The target was the ribosomal silencing factor RsfS from Gammaproteobacteria, with the sequence: MNAQPVLDAEALRDLAVSVLDDAKGEDIQVIDLRDRSSFADFMIVASGNSTRQVKAMADRLVQRAKAAGVQPLGVEGEREAEWVLVDLVDVVVHLMLPQTRAFYNIEKLWSAPPASQSAQI

The starting nanobody, numbered sequentially rather than by an antibody scheme, was: QVQLQESGGGLVQAGGSLRLSCAASGFTSITLANGWYRQAPGKEREFVAAIQVDGSTDYADSVKGRFTISRDNAKNTVYLQMNSLKPEDTAVYYCAAPDPRGGRPKFYWGQGTQVTVSS

Co-folded model of the target and the binder:
């Protein structure tokens, strides 16, 4: 069954942020990928203070996305839960322990300065 | 079976330049985003530079204005031009090619290339 998602990308972004905030996620950062990449519209990065919290955040996000009619494309890293990736197609969510997040620094890898800030050359 | 191979490291005097290369094989997603990281002796690995599929770049504050990341899509190769090198730039430099829809198991690393900057 090829049901169209009820939520557009912005609404899915907002749902994900709300779920992570309710689960006490920390340092929730949204990276806008529109006009930069075709793989997703938004990337969200958030921290949990323990592997238990990271896994709980991921579980709630998956459950809430499904309840809203969004079937996750995949979930990775649940066993160790130092870094859990939840792929909601238009929105890709990275849930990480703070030290793991600092090590990989994926915000720097996937984001770039806004065009107005990079106009100097 | 993504494989990344760094090259171009070596010994250079302070103020000098080096160009690192990272060749990708195995039909990777390297054209989506690529990064350079480095690890100095006794320190944690740290982000250096990134280039995205649209050509957007970002840099660690410690290297801005001195390092330039670039990519040749025809050769599946990413470069790091390092100018005005300082002794504190001494490190093993790693190329990275994360799958944008993957976590840690799909964050691919090269084996590293040593850069040593003498005073």
């Amino acid at each position: 069954m090829n049901a169209q998602p009820v939520l557009d990308a912005e609404a899915l972004r907002d749902l994900a942020v709300s779920v992570l905030d309710d689960a006490k996620g920390e340092d929730i950062q949204v990276i806008d990928l529109r006009d930069r990449s075709s793989f997703a519209d938004f990337m969200i990065v958030a921290s949990g203070n323990s592997t238990r919290q990271v896994k709980a955040m991921a579980d709630r996000l998956v459950q809430r996305a499904k309840a809203a009619g969004v079937q996750p494309l995949g979930v990775e890293g649940e066993r160790e839960a130092e870094w859990v990736l939840v792929d909601l197609v238009d929105v890709v969510v990275h849930l990480m322990l703070p030290q793991t997040r600092a090590f990989y620094n994926i915000e720097k890898l996937w984001s770039a300065p806004p065009a107005s800030q990079s106009a100097q050359i | 079976q993504v494989q990344l191979q760094e090259s171009g490291g070596g010994l250079v005097q302070a103020g000098g330049s080096l160009r690192l290369s990272c060749a990708a094989s195995g039909f990777t997603s390297i054209t989506l985003a690529n990064g350079w990281y480095r690890q100095a002796p006794g320190k944690e690995r740290e982000f250096v530079a990134a280039i995205q599929v649209d050509g957007s770049t970002d840099y660690a504050d410690s290297v801005k204005g001195r390092f330039t990341i670039s990519r040749d899509n025809a050769k599946n190769t990413v470069y790091l031009q390092m100018n005005s090198l300082k002794p504190e730039d001494t490190a093993v430099y790693y190329c990275a090619a994360p799958d944008p829809r993957g976590g840690r198991p799909k964050f691919y690393w090269g084996q590293g290339t040593q850069v040593t900057v003498s005073s």

All structures and effects on binding described here were computed, and none was measured experimentally.

The first variant carried tryptophan in place of Ala33, a CDR1 residue that rested against the target's Trp110. The prediction flagged a possible large loss of affinity, so the starting design remained the parent, the best design so far. The variant could not be placed reliably on RsfS, perhaps because an indole ring did not fit where a methyl group had sat.

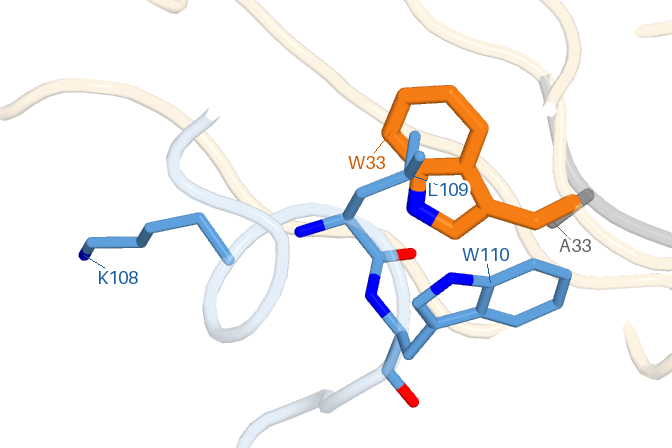
Tryptophan (orange) in place of binder Ala33 (gray), overlaid on the parent's pose, with target Lys108, Leu109 and Trp110 (blue). Only one of the repeated predictions is pictured each time, with dashes for its possible hydrogen bonds; the text follows the consensus of the predictions, so the two can differ.

Aspartate was next put in place of Leu32, a CDR1 residue that only grazed the target's Trp110. This rendered the nanobody a more potent binder in the prediction, and the variant became the parent. Asp32 lay against that tryptophan, while binder Asp58 gained contact with target Ala112 and binder Arg104 lost its hydrogen bond to target Tyr104. A shorter, polar side chain may have settled more easily beside the indole.

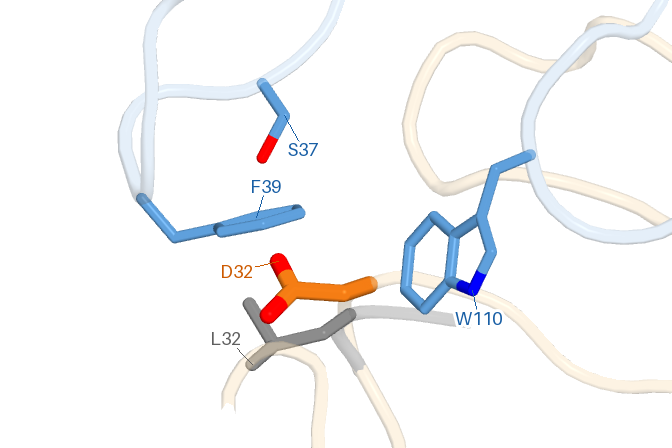
Aspartate in place of binder Leu32, with target Ser37, Phe39 and Trp110.

A CDR3 variant combined leucine in place of Arg101 with isoleucine in place of Phe107. The arginine had formed a salt bridge with target Asp87 and hydrogen bonds to the target backbone at Phe39 and Val89, while the phenylalanine had nestled among target Trp83, Tyr104, Ile106 and Leu109. Modelling indicated severely impaired binding, and neither replacement was kept. No dependable complex emerged, and the loss of either the polar anchor or the aromatic packing could have been responsible.

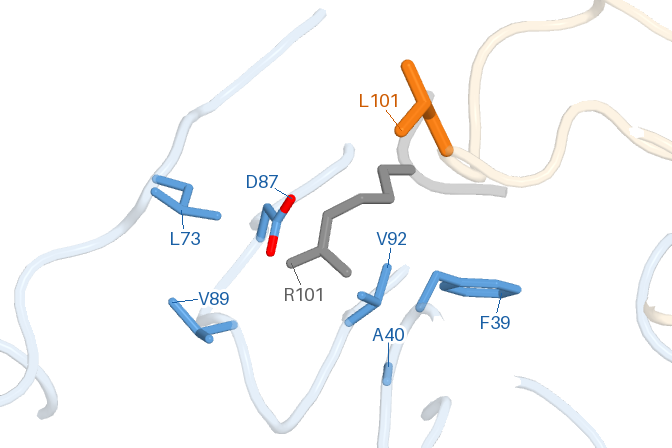
Leucine in place of binder Arg101, with target Phe39, Asp87 and Val89.

Tyrosine was tried in place of Pro100, which lay in CDR3 against the target's Phe39 and Trp110. With it introduced, predicted affinity fell steeply, and the parent was retained. The binding geometry was uncertain, but the bulky ring may have crowded its aromatic neighbours, or the loop may have needed proline's rigidity.

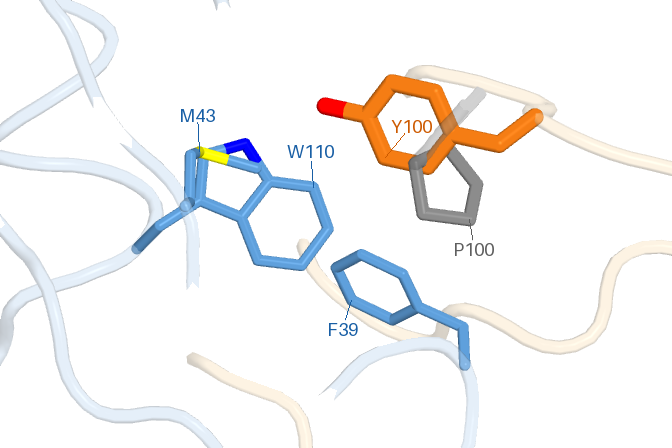
Tyrosine in place of binder Pro100, overlaid on the parent's pose, with target Phe39, Met43 and Trp110.

Further along CDR3 came valine in place of Gly102, which had lightly brushed the target's Glu76, Trp83, Leu85 and His94. After this replacement, the binder showed a large computed loss of affinity, and glycine was kept. No convincing arrangement of the complex was found. The loop possibly required a backbone conformation, or a closeness to the target, that a branched residue prevented.

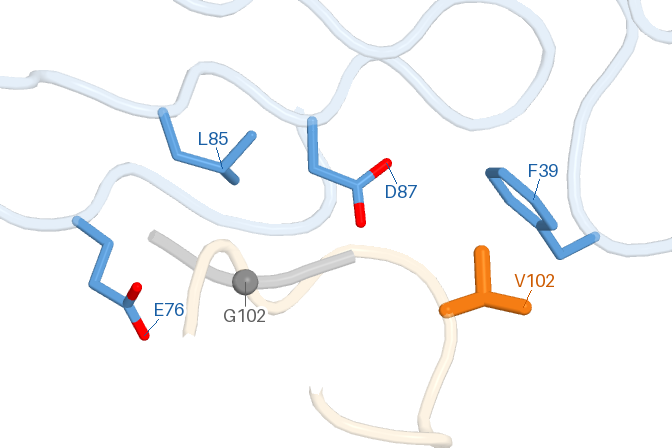
Valine in place of binder Gly102, overlaid on the parent's pose, with target Phe39, Glu76, Leu85 and Asp87.

Another variant had serine in place of Arg104, a CDR3 residue that formed a salt bridge with target Glu82 and leaned on target Trp83 and Tyr104. Once serine was present, binding was expected to decrease greatly, and the variant was set aside. Ser104 only skimmed target Glu76, and the nanobody shifted. It gained some contacts, but its Asp32 and Gln52 lost interactions with target Trp110, which suggested that the arginine had helped to orient it.

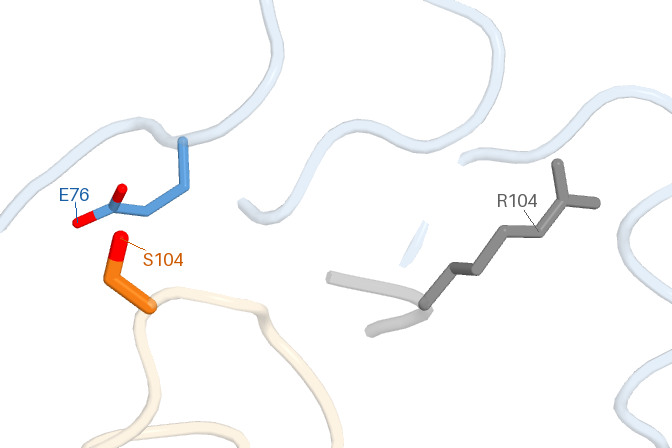
Serine in place of binder Arg104, with the parent overlaid on the variant's pose beside target Glu76.

Alanine was then tested in place of Pro100, the binder's contact with target Phe39 and Trp110. It was flagged for a large predicted drop in affinity and was not adopted. Alanine still touched both rings, so the contacts alone did not explain the result. Since a small residue and a bulky one had both fared badly, proline's shape or its restraint of the backbone probably mattered.

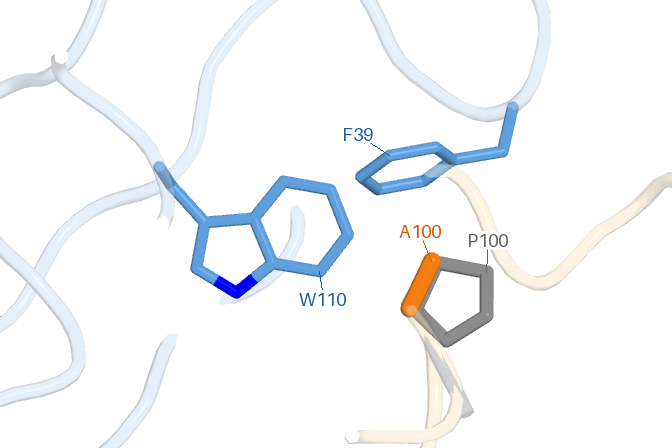
Alanine in place of binder Pro100, with target Phe39 and Trp110.

In CDR1, aspartate was put in place of Asn34, which made only marginal contact with the target's Leu109. This left the binder's predicted potency about the same, and the parent stood. Asp34 was equally peripheral, which probably explained the tolerance. Elsewhere, binder Gln52 gained a hydrogen bond to the backbone of target Ser111, while binder Asp58 parted from target Ala112 and Pro113.

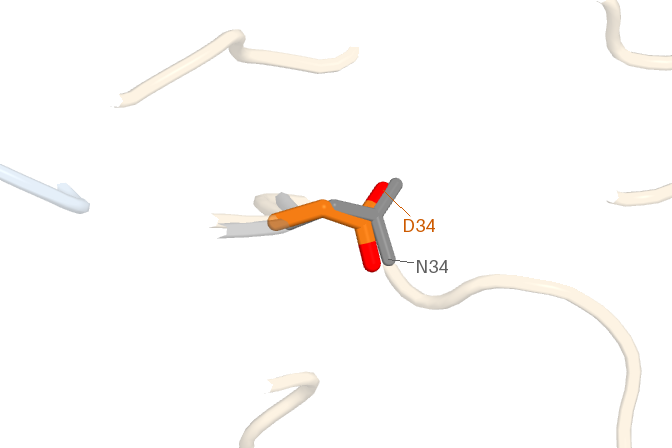
Aspartate in place of binder Asn34, with no target residue near enough to be drawn.

The next variant carried threonine in place of Lys106, a CDR3 residue that lay along target Glu76 and formed a salt bridge with it. The model returned greatly impaired binding, so lysine stayed. Thr106 scarcely reached the glutamate. The changes at binder Gln52 and Asp58 matched those in the neutral Asp34 variant, leaving the lost charge pair as the likely cause.

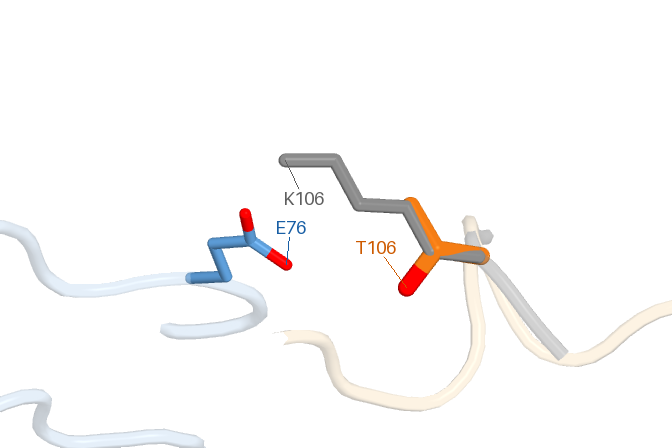
Threonine in place of binder Lys106, with target Glu76.

Glutamate in place of Asp58, in CDR2, was paired with isoleucine in place of Arg104. The aspartate had formed a salt bridge with target Lys108 and touched target Ala112 and Pro113, and the arginine had engaged target Glu82, Trp83 and Tyr104. With both introduced, computed affinity fell sharply, and the pair was discarded. No trustworthy structure resulted. The earlier serine variant suggested that losing the arginine might suffice, but the glutamate's share remained unknown.

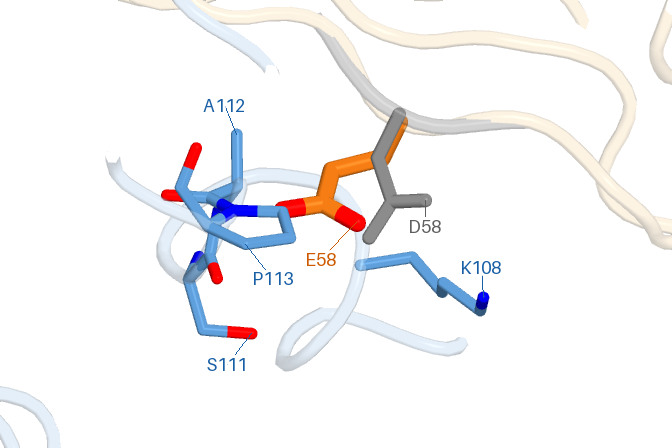
Glutamate in place of binder Asp58, overlaid on the parent's pose, with target Lys108, Ala112 and Pro113.

Asparagine in place of Asp58 was examined as a single replacement at the same binder position, beside target Lys108, Ala112 and Pro113. After this change, the binder showed a predicted gain in affinity, and the variant became the parent. Asn58 gave up the salt bridge and the packing for a hydrogen bond to the backbone of target Lys108. An amide can donate a hydrogen bond to a carbonyl, as a carboxylate cannot, and this may have been worth more than the charge pair.

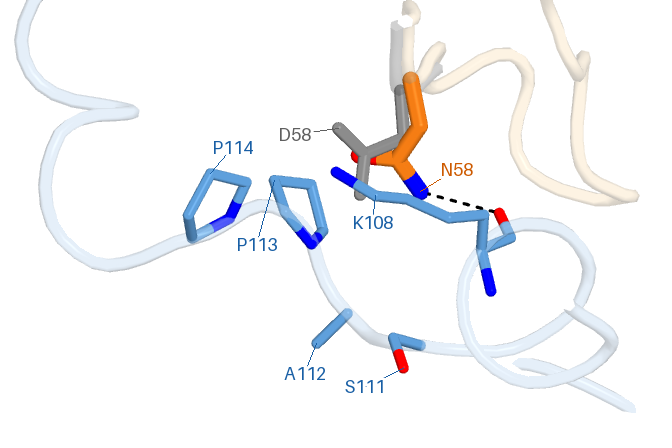
Asparagine in place of binder Asp58, with target Lys108, Ser111, Ala112 and Pro113.

Serine in place of Arg104 recurred in this parent, where the binder's arginine paired with target Glu82, rested on target Trp83 and hydrogen-bonded to target Tyr104. Once it was made, binding was expected to decrease, plainly though less steeply than before, and arginine was retained. Ser104 still touched Trp83, and binder Asp54 gained a salt bridge with target Arg36, which perhaps cushioned the loss.

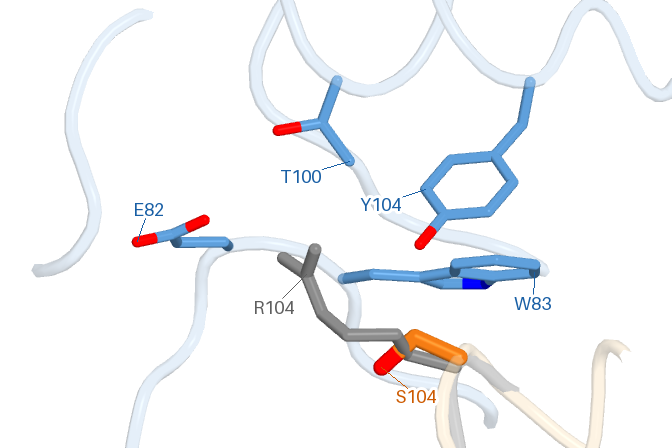
Serine in place of binder Arg104, with target Glu82, Trp83, Thr100 and Tyr104.

In CDR2, isoleucine was put in place of Ala50, which sat against the target's Leu109. The calculation flagged a possible large loss of affinity, and the variant was dropped. Ile50 touched the same leucine, so the contacts offered no explanation, although the space may have been too tight for a branched side chain.

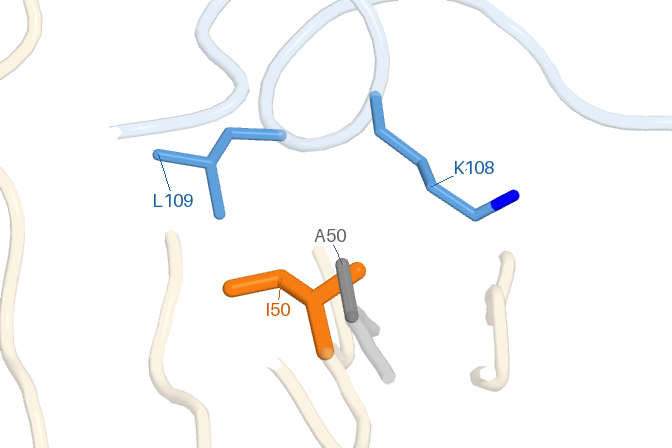
Isoleucine in place of binder Ala50, with target Lys108 and Leu109.

Aspartate in place of Ser56 was combined with isoleucine in place of Arg101. The binder's serine had hardly met target Pro113, whereas its arginine held target Asp87 and the target backbone at Phe39 and Val89. Together they rendered the binder far less potent in the model, and neither was carried forward. The complex could not be modelled with any certainty. Removal of the arginine seemed the likelier cause, though this variant did not isolate it.

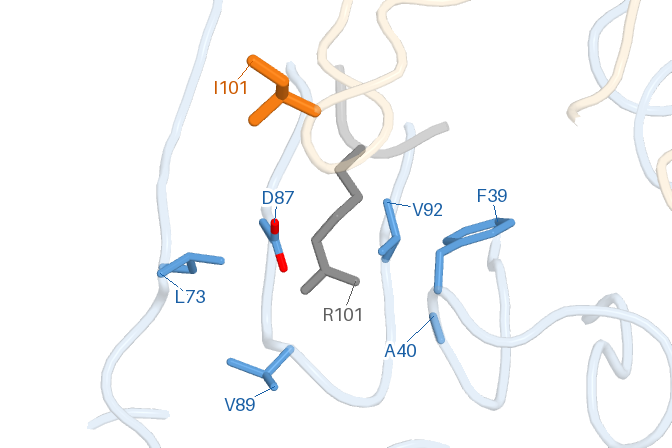
Isoleucine in place of binder Arg101, overlaid on the parent's pose, with target Phe39, Asp87 and Val89.

Another variant had methionine in place of Ala33 and phenylalanine in place of Ala50. Both binder alanines had touched target Leu109, and Ala33 also met target Trp110. The model reported much weaker binding, and the parent was kept. Met33 contacted only the tryptophan and Phe50 the leucine, while binder Phe47 and Gln52 lost their packing against target Asn105 and Trp110, respectively. Added bulk at either position may have pushed the surfaces apart.

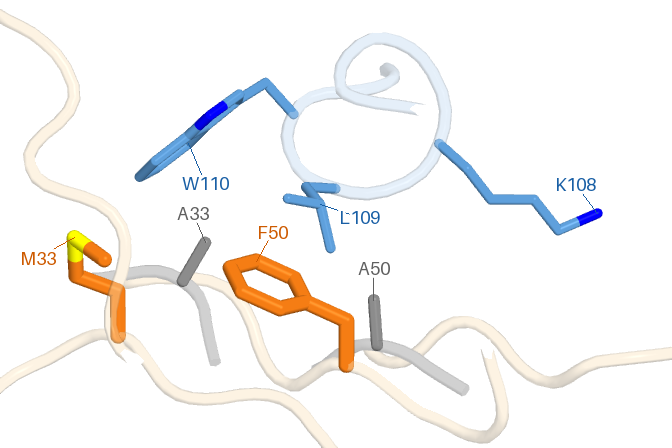
Methionine and phenylalanine in place of binder Ala33 and Ala50, with target Lys108, Leu109 and Trp110.

Within CDR1, serine in place of Ile30 accompanied methionine in place of Asn34. The isoleucine had made no lasting contact with RsfS, and the asparagine only brushed target Leu109. With both introduced, predicted affinity rose, and the variant became the parent. The new residues touched the target no more than the old ones, so the contacts did not account for the gain. Either might have acted indirectly through the shape of the loop.

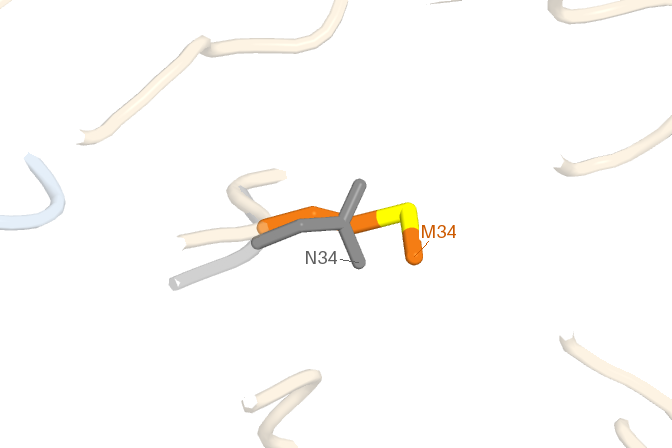
Methionine in place of binder Asn34, with no target residue near enough to be drawn.

Tyrosine was then put in place of Ala33, where the binder met target Leu109 and Trp110. After this replacement, computed affinity lay far below the parent's, and alanine stayed. Tyr33 kept both contacts and binder Arg101 gained one with target Phe39, but binder Asp32 lost its packing against target Phe39 and Trp110 and its hydrogen bond to the latter. The ring probably displaced its neighbour, in keeping with the poor showing of other large residues here.

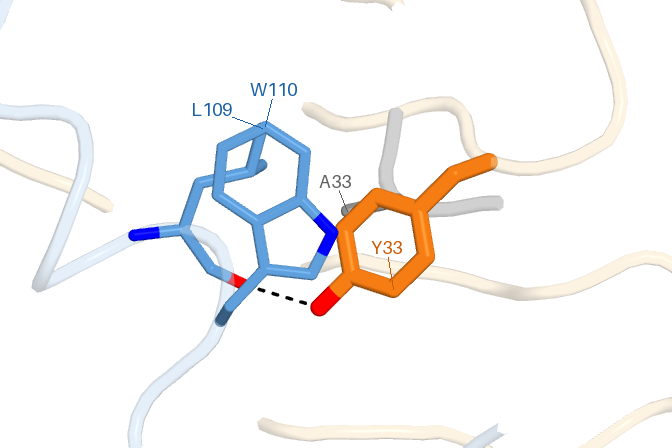
Tyrosine in place of binder Ala33, with target Leu109 and Trp110.

Valine was tested in place of Ala50, the CDR2 residue facing target Leu109. Once valine was included, binding was expected to decrease, and it was not kept. Val50 still met the leucine, which binder Phe47 and Gln52 now also engaged, but binder Ala33 lost that contact and binder Asp32 lost its hydrogen bonds to target Ser37 and Trp110. The penalty was milder than with isoleucine, consistent with a cost that grew with size.

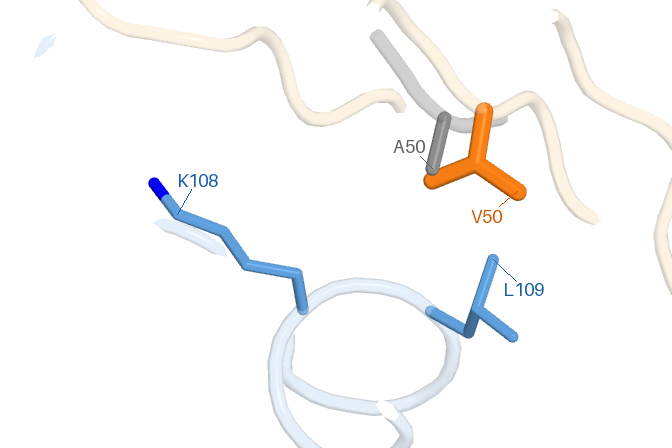
Valine in place of binder Ala50, with target Lys108 and Leu109.

Phenylalanine was put in place of Arg101, the binder's link to target Asp87 and to the target backbone at Phe39 and Val89. It was flagged for a large predicted loss of affinity and was rejected. No reliable binding mode was obtained. This single replacement isolated the position, and suggested that a hydrophobic side chain could not stand in for arginine's charge and hydrogen bonds.

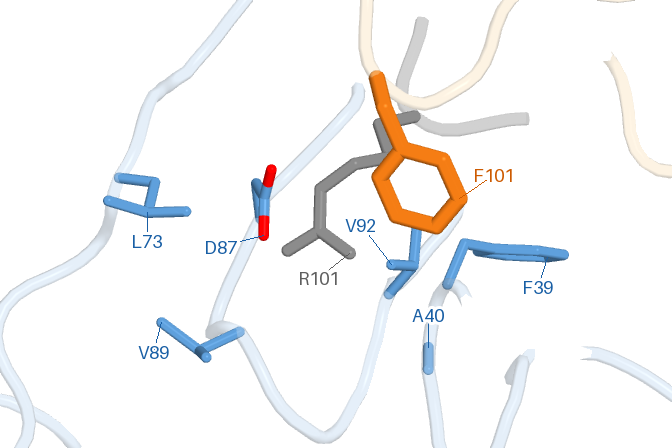
Phenylalanine in place of binder Arg101, overlaid on the parent's pose, with target Phe39, Asp87 and Val89.

The best design overall carried serine in place of Ile30, aspartate in place of Leu32, methionine in place of Asn34 and asparagine in place of Asp58. It was predicted to bind far better than the starting nanobody, with a confidently modelled interface.

Its sequence was: QVQLQESGGGLVQAGGSLRLSCAASGFTSSTDAMGWYRQAPGKEREFVAAIQVDGSTNYADSVKGRFTISRDNAKNTVYLQMNSLKPEDTAVYYCAAPDPRGGRPKFYWGQGTQVTVSS

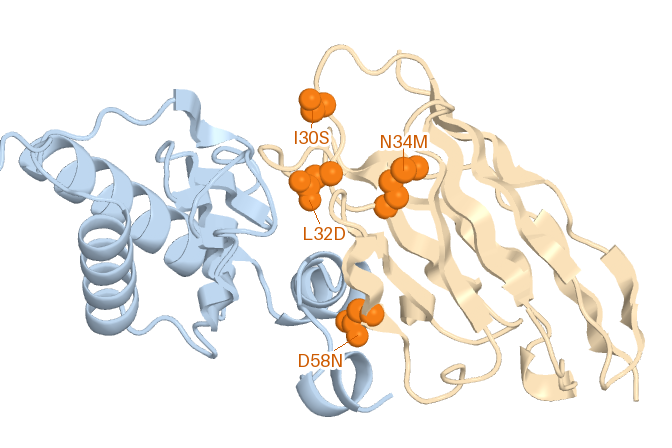
The final complex, with RsfS in pale blue, the nanobody in pale orange and the side chains that differ from the start as orange spheres.

Taken together, the predictions favored a binder whose CDR3 met the acidic residues of RsfS with long, positively charged side chains: Arg101 for target Asp87 and the nearby backbone, Arg104 for target Glu82, and Lys106 for target Glu76. They also favored proline at binder position 100, against target Phe39, and glycine at 102. Binder Phe107 covered the hydrophobic patch of target Trp83, Tyr104, Ile106 and Leu109, although its contribution was never tested alone.

Around the target's helical Leu109 and Trp110, the predictions favored alanine at binder positions 33 and 50, flanked by short polar residues: Asp32, hydrogen-bonded to target Ser37 and Trp110, and Asn58, hydrogen-bonded to the backbone of target Lys108. Binder Ser30 and Met34 were supported only as a pair. The changes to avoid, according to the models, were removing the positive charges of CDR3, replacing its Pro100 or Gly102, and adding bulk at either alanine.